# Side-chain replacements in a nanobody against a Streptomyces DUF3223 protein

The target is a DUF3223 domain-containing protein from Streptomyces.

Target sequence: MAIPVDINGEHFPTKAAATQRCQDVLRSYPGQTGSGPGQPEAVTDEAHVAFLTALIARHPDVDEKADGGIAGFKVQVNPEGTGNTRCFYVLRTDGSEADFSFRSCL

Starting nanobody: QLQLVESGGGLVQAGGSLRLSCTASGSSLSMGWFRQGPGKEREFVASILLLVGTTYYADSVKGRFTISRDNAKNTLYLQMNSLKSEDTAVYYCAARGVRRVRPGFDHWGKGTRVTVSS

The two are predicted to dock like this:
């Protein structure tokens, strides 16, 4: 039985559909690709900012991830990861940042 | 090049109200207010994520201060009610440039002074 997900007022009939949407947002910010892994890139599209704001609110640790308030988002390679995987980072109002897993938000 | 100009500071009695304004010359994803009291470090007061309208407040001002934006555009407000002597500070408008990837706000106004007298 599929488990639907609602994010930012948009209905996803399955977690796979919501996963695809998150991956599409990630792919929109490749970080000026070339032969390298890509640079950090700020999320600038209004719809993406709204989506990510609603998405992170679903995270089990949202109080820690968004502590003090959200000032924006970026996509960047996690330096602790493998295969040059890019992930979302929340940029906090106090000048700190944190990565977060979109899978944890679904 | 984003420019921020604050106004509205002044002397006010404890329990009173004051409204600060900040006019921005360009685009930003997030704007906020910070303050620096005598002998203290600059501290966060309130912010707004402009594209979605979500607001955030420091615990010390929650319920007393309201951040808002003028639909006419590029003007941020801070309505300060039930003012206390500990709210005495220079208040700074700050903004985060739309393409900034480093932590923190990178555009700052020169500040406006608020003094709360007993």
């Amino acid at each position: 039985m599929a488990i639907p997900v609602d994010i930012n007022g948009e209905h996803f009939p399955t977690k796979a559909a919501a996963t695809q949407r998150c991956q599409d947002v990630l792919r929109s910010y490749p970080g000026q690709t070339g032969s390298g892994p890509g640079q950090p890139e700020a999320v600038t599209d209004e719809a993406h900012v709204a989506f990510l704001t609603a998405l992170i609110a679903r995270h089990p640790d949202v109080d820690e991830k968004a502590d003090g308030g959200i000032a924006g988002f970026k996509v960047q390679v996690n330096p602790e990861g493998t295969g040059n995987t890019r992930c979302f980072y929340v940029l906090r109002t106090d000048g700190s940042e944190a990565d977060f897993s979109f899978r944890s938000c679904l | 090049q984003l420019q921020l100009v604050e106004s509205g500071g002044g002397l006010v009695q404890a329990g009173g109200s004051l409204r600060l304004s900040c006019t921005a010359s360009g685009s930003s994803l997030s704007m906020g207010w910070f303050r620096q009291g005598p002998g203290k470090e600059r501290e966060f007061v309130a912010s707004i994520l402009l594209l979605v309208g979500t607001t955030y407040y420091a615990d010390s001002v929650k319920g007393r201060f309201t951040i808002s934006r003028d639909n006419a555009k590029n003007t941020l407000y801070l309505q300060m009610n039930s003012l206390k002597s500990e709210d005495t500070a220079v208040y700074y408008c700050a903004a985060r440039g739309v393409r900034r990837v480093r932590p923190g706000f990178d555009h700052w106004g020169k500040g406006t002074r608020v003094t709360v007298s007993s």

All structures and effects here come from a prediction model rather than measurement, so real binding may differ.

## 1. P103L

Versus the parent, here the starting nanobody, P103L is predicted to bind worse. Binder P103 rests against target G95 and E97, while the mutant cannot be placed reliably on the target. Proline's rigidity may help this version of the loop, but there are no new contacts to test that idea against. We keep proline.

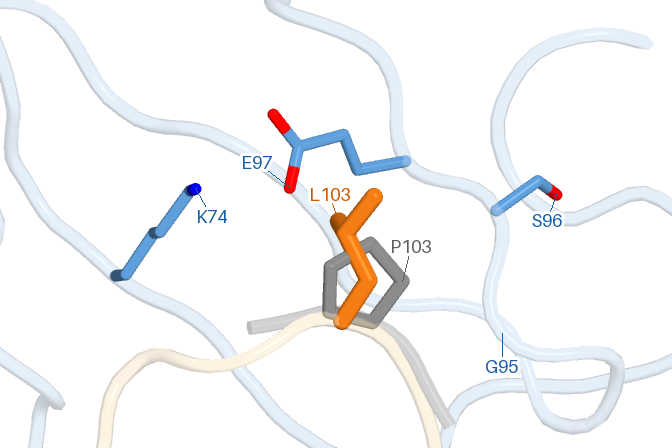
P103L near target K74, G95, S96 and E97, with the old side chain gray, the new one orange and target residues blue. Only one of the repeated predictions is pictured each time, with dashes for its possible hydrogen bonds; only those that persist from model to model count as bonds in the text.

## 2. V52I

V52I is binding-neutral in the prediction. Binder V52 touches target A50, and the longer isoleucine also reaches T53 on the same helix. Meanwhile, binder L49 loses contact with target I70, so the changes may cancel. Valine stays.

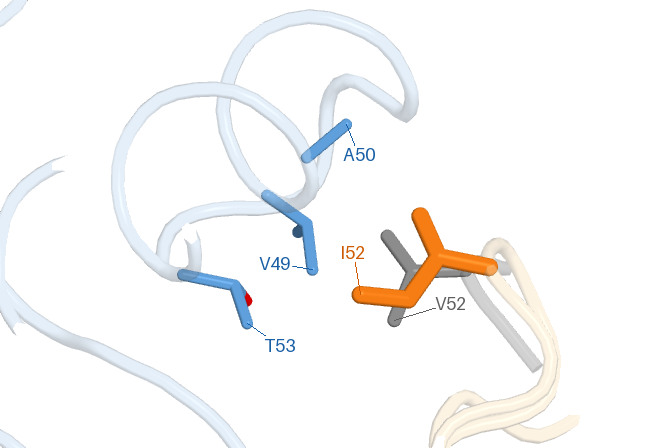
V52I beside target V49, A50 and T53.

## 3. L49Q, V101N and G104Q

Here's my read on L49Q, V101N and G104Q together: probably a large loss in predicted affinity. In the parent, L49 sits against target V49, I70 and A71, V101 lies along target P40, E41 and A42, and G104 grazes target G95. The mutant has no dependable binding pose. Polar glutamine on a hydrophobic patch is a plausible culprit, but the effects can't be separated, and all three replacements are dropped.

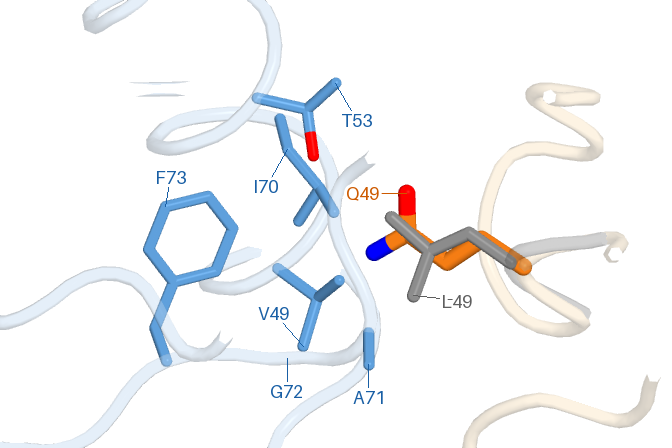
L49Q, overlaid on the parent's pose, with target V49, T53 and I70 through F73.

## 4. R102G

R102G against the parent, in modelled binding: advantage to the mutant. Neither residue makes a lasting target contact, and the backbone hydrogen bond from binder V101 to target K74 disappears, so the contacts don't explain the gain. Glycine may let the loop bend more comfortably. R102G is carried forward.

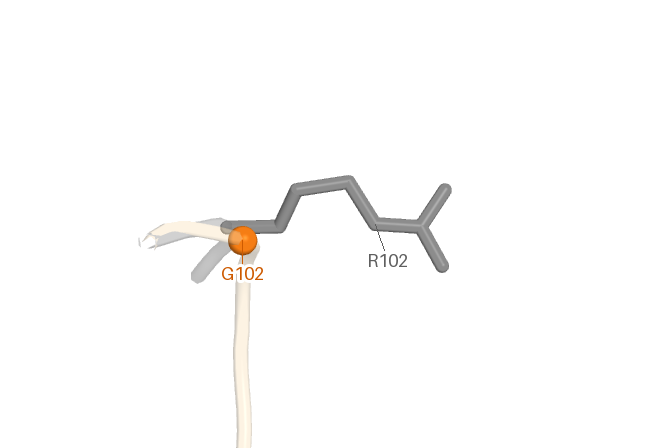
R102G, with no target residue near enough to draw.

## 5. F105W

If we introduce F105W, we can expect tighter binding. Binder F105 touches target A71 and T93. Tryptophan gives up A71 but stays against T93 and hydrogen-bonds to its backbone, which suits a ring with the NH donor that phenylalanine lacks.

Other hydrogen bonds appear too: binder S30 to the backbone of target A71, the backbone of binder V101 to target K74, and binder G104 to target G95, backbone to backbone. This suggests the whole interface seats better. W105 joins the parent.

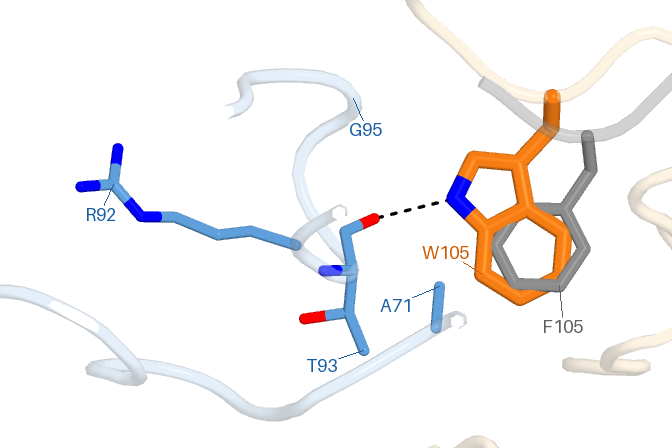
F105W with target A71, R92, T93 and G95.

## 6. V101E

Compared with the parent, V101E is predicted to bind about equally well. Glutamate loses valine's packing against target P40, E41 and A42, along with the bond to K74. Elsewhere, binder L29 meets target A42 and binder R96 forms a salt bridge with target E97, though binder R100 approaches the similarly charged target K74. The gains may offset the losses, and the parent is unchanged.

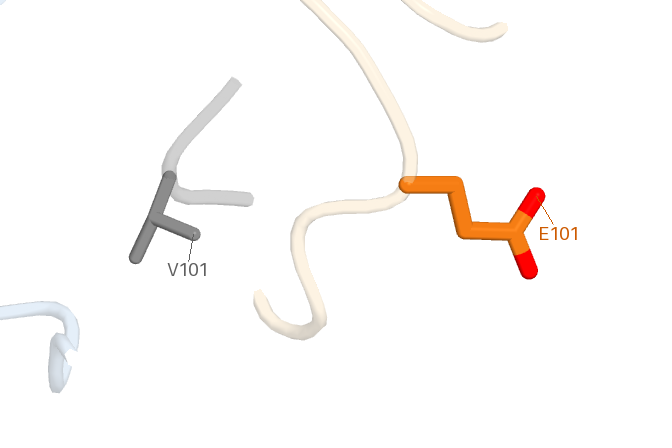
V101E, with the parent overlaid on the mutant's pose and no target residue close enough to show.

## 7. L51A

L51A is a computed gain for binding. Alanine touches the same target helix residues as leucine, E46 and V49, so the contacts offer no clear reason. Perhaps a methyl group is enough here, and leucine's greasy bulk sits awkwardly beside the glutamate. We carry A51 forward.

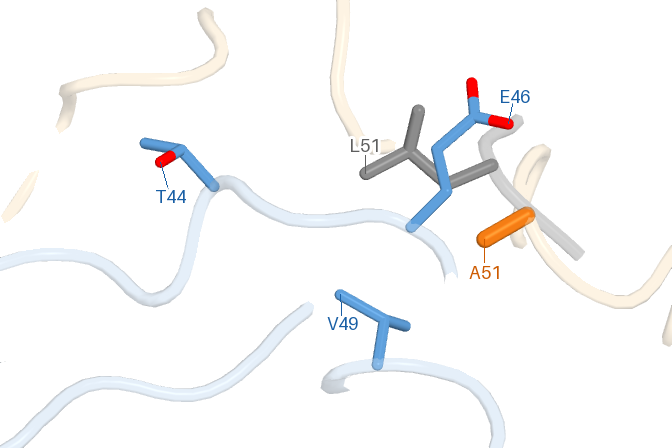
L51A next to target T44, E46 and V49.

## 8. L49I

My read on L49I: probably a loss in affinity, going by the model. Binder L49 spans target V49, I70 and A71, whereas isoleucine retains only I70. Both are hydrophobic and equal in size, so shape is the likely issue: isoleucine branches closer to the backbone. Leucine stays.

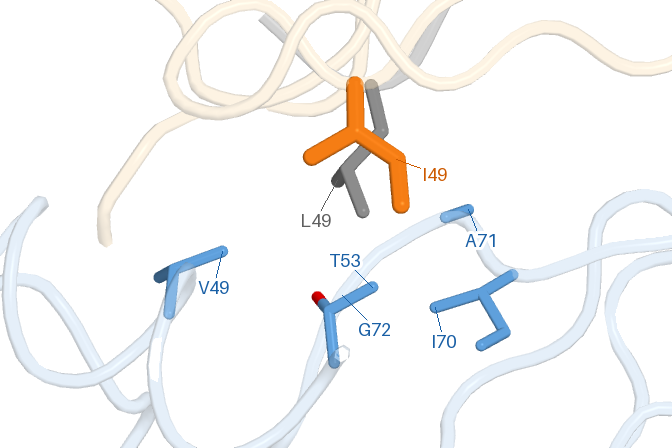
L49I among target V49, T53, I70, A71 and G72.

## 9. V98L

V98L versus the parent, for predicted binding: a tie. Binder V98 only brushes target A42, V43 and T44, and leucine just skims A42 and T44. The extra carbon seems to find nothing to fill, and we keep valine.

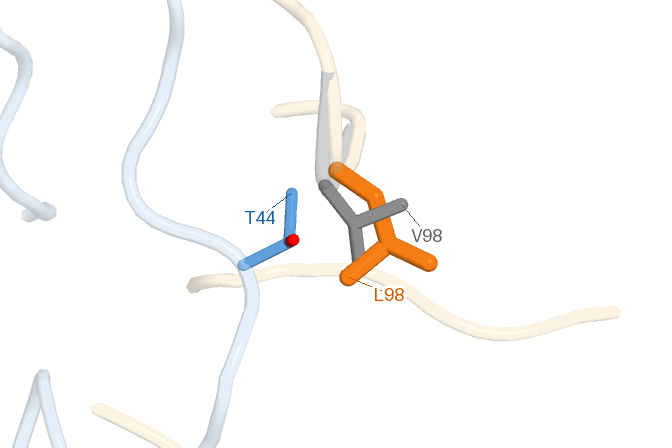
V98L near target T44.

## 10. S30W

If we put in S30W, we should expect much looser binding. Binder S30 touches target A71 and hydrogen-bonds to its backbone. Tryptophan does both and adds target V49 and G72, but its neighbours rearrange. Binder L49 loses target I70 and A71 and picks up T53, while binder L29 trades target G72 for T44 and E46. The large ring probably crowds L49 off its patch. Serine stays.

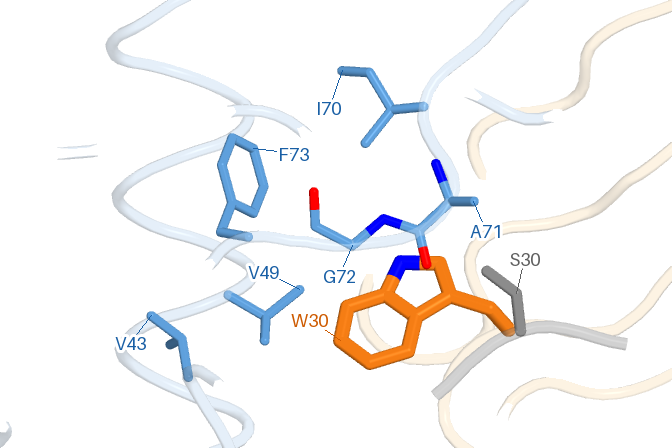
S30W with target V43, V49 and I70 through F73.

## 11. Y56M

Relative to the parent, Y56M is predicted to bind far worse. Binder Y56 lies against target G69 and I70, while methionine touches G68 and G69 and misses I70. A flat aromatic ring likely covers this glycine-rich loop better than a thin, flexible chain can. We keep tyrosine.

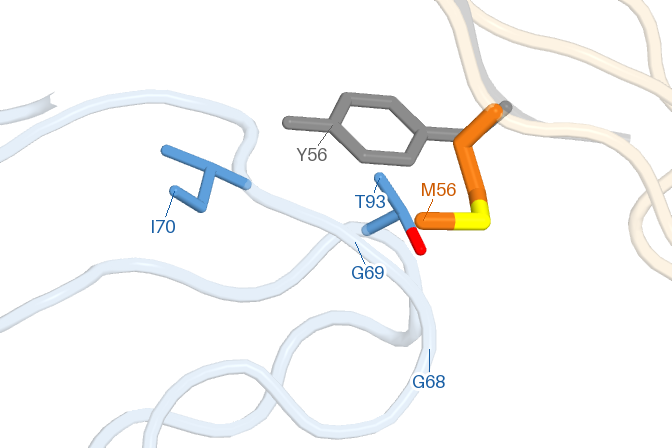
Y56M beside target G68, G69, I70 and T93.

## 12. V101N

V101N alone is a loss for modelled binding. Asparagine gives up target P40, E41, A42 and K74, and binder L29 leaves target G72, although binder Y56 gains contacts with target I70 and T93. Glutamate at 101 shed the same valine contacts and tied, so polarity alone can't be the explanation. Asparagine may lack compensation such as the salt bridge in that mutant. Valine stays.

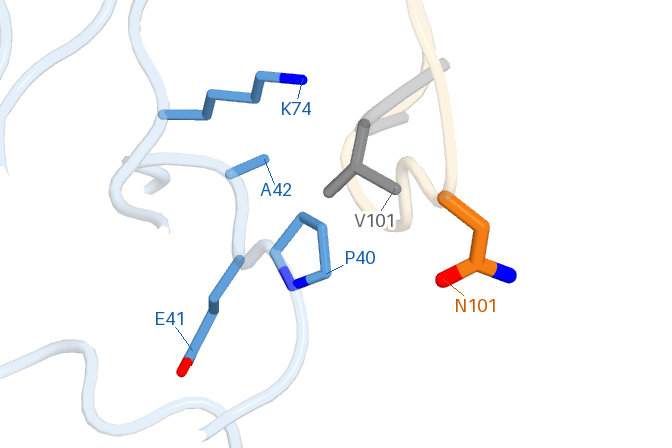
V101N with target P40, E41, A42 and K74.

## 13. P103Y

Here's how I read P103Y: probably no real difference in predicted affinity. In this parent, P103 only grazes target G95, and tyrosine finds no stable partner. Binder Y56 gains a bond to target I70 while binder V101 loses its bond to target K74. Proline thus looks dispensable here, and the earlier leucine result may reflect that side chain or the older loop. The parent is unchanged.

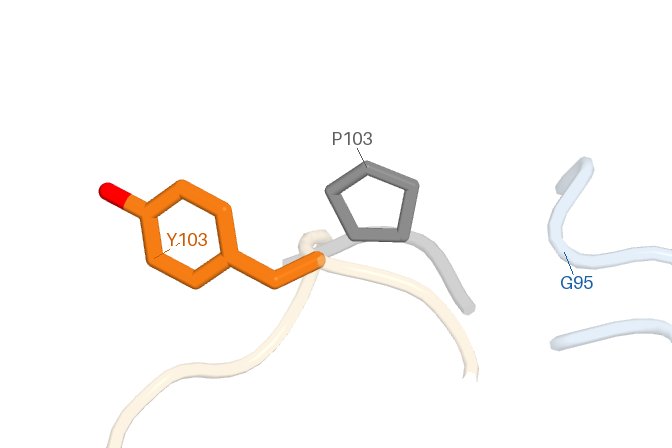
P103Y near target G95.

## 14. T54K, R96I and R100E

T54K, R96I and R100E together against the parent: the predicted binding advantage goes to the mutant. Binder K54 just reaches target T53, I96 touches target A71 and L91 more lightly than arginine did, and E100 loses arginine's faint contact with target A42 and L91.

The firmer new contacts lie elsewhere. Binder L29 meets target A42, and binder Y56 touches target T93 and hydrogen-bonds to the backbone of I70. Those also appeared with the neutral P103Y, so they can't fully explain the gain. Removing two positive charges might ease the approach to target K74, but no single replacement can take the credit. All three are kept.

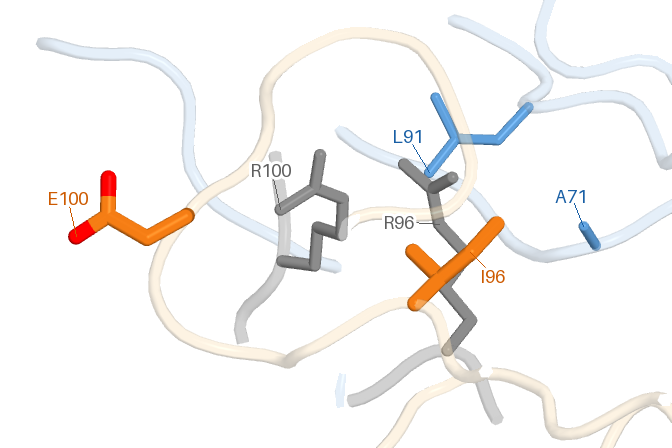
R96I and R100E with target A71 and L91.

## 15. L49F

If we introduce L49F, the model predicts much looser binding. Phenylalanine keeps leucine's contacts with target V49, I70 and A71 and adds G72 and F73. However, binder A51 loses target E46, and binder V52 loses target V49 and A50. The ring seems to wedge these neighbours away from the helix, so leucine stays.

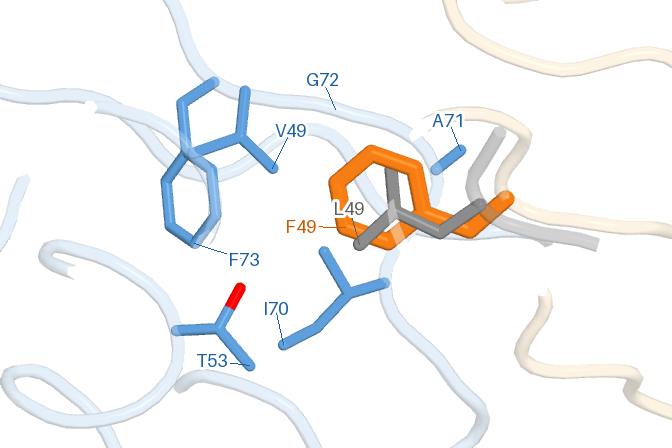
L49F among target V49, T53 and I70 through F73.

## 16. V101L

Versus the parent, V101L is expected to bind about as well. Leucine covers the same target residues, P40, E41, A42 and K74, though the backbone hydrogen bond to K74 is gone. Similar nonpolar packing seems to be enough. We keep valine.

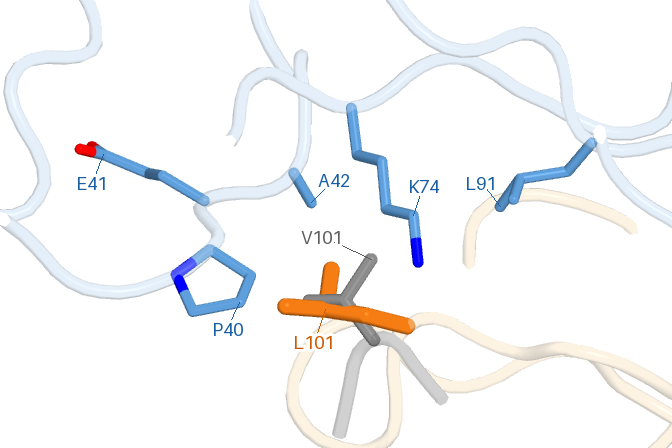
V101L with target P40, E41, A42, K74 and L91.

## The final design and what this target wants

The best design carries L51A, T54K, R96I, R100E, R102G and F105W. It is predicted to bind far better than the starting nanobody, with a confidently modelled interface.

Final sequence: QLQLVESGGGLVQAGGSLRLSCTASGSSLSMGWFRQGPGKEREFVASILLAVGKTYYADSVKGRFTISRDNAKNTLYLQMNSLKSEDTAVYYCAAIGVREVGPGWDHWGKGTRVTVSS

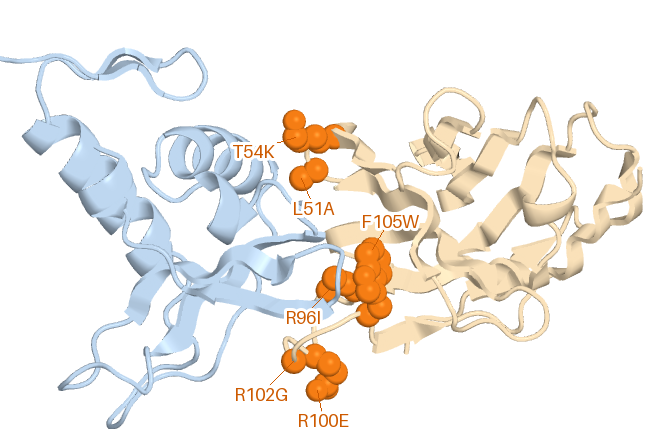
The final complex, with the target pale blue, the binder pale orange and side chains that differ from the start as orange spheres.

The predictions favor a closely fitted hydrophobic contact with target V49, I70 and A71. On the binder, that means leucine at 49, supported by a small serine at 30, alanine at 51, and valine or isoleucine at 52. They also favor aromatics that can hydrogen-bond to target backbone: Y56 at target I70 and W105 at target T93.

The binder's long loop is more forgiving. Valine or leucine at 101 covers target P40 through A42, glycine is preferred to arginine at 102, and K54, I96 and E100 are favored as a set.

The modelled results argue against bulky rings at binder 30 or 49, isoleucine at 49, methionine at 56, asparagine at 101 and, at least in the starting loop, leucine at 103. When a larger side chain gains contacts, check what its neighbours lose.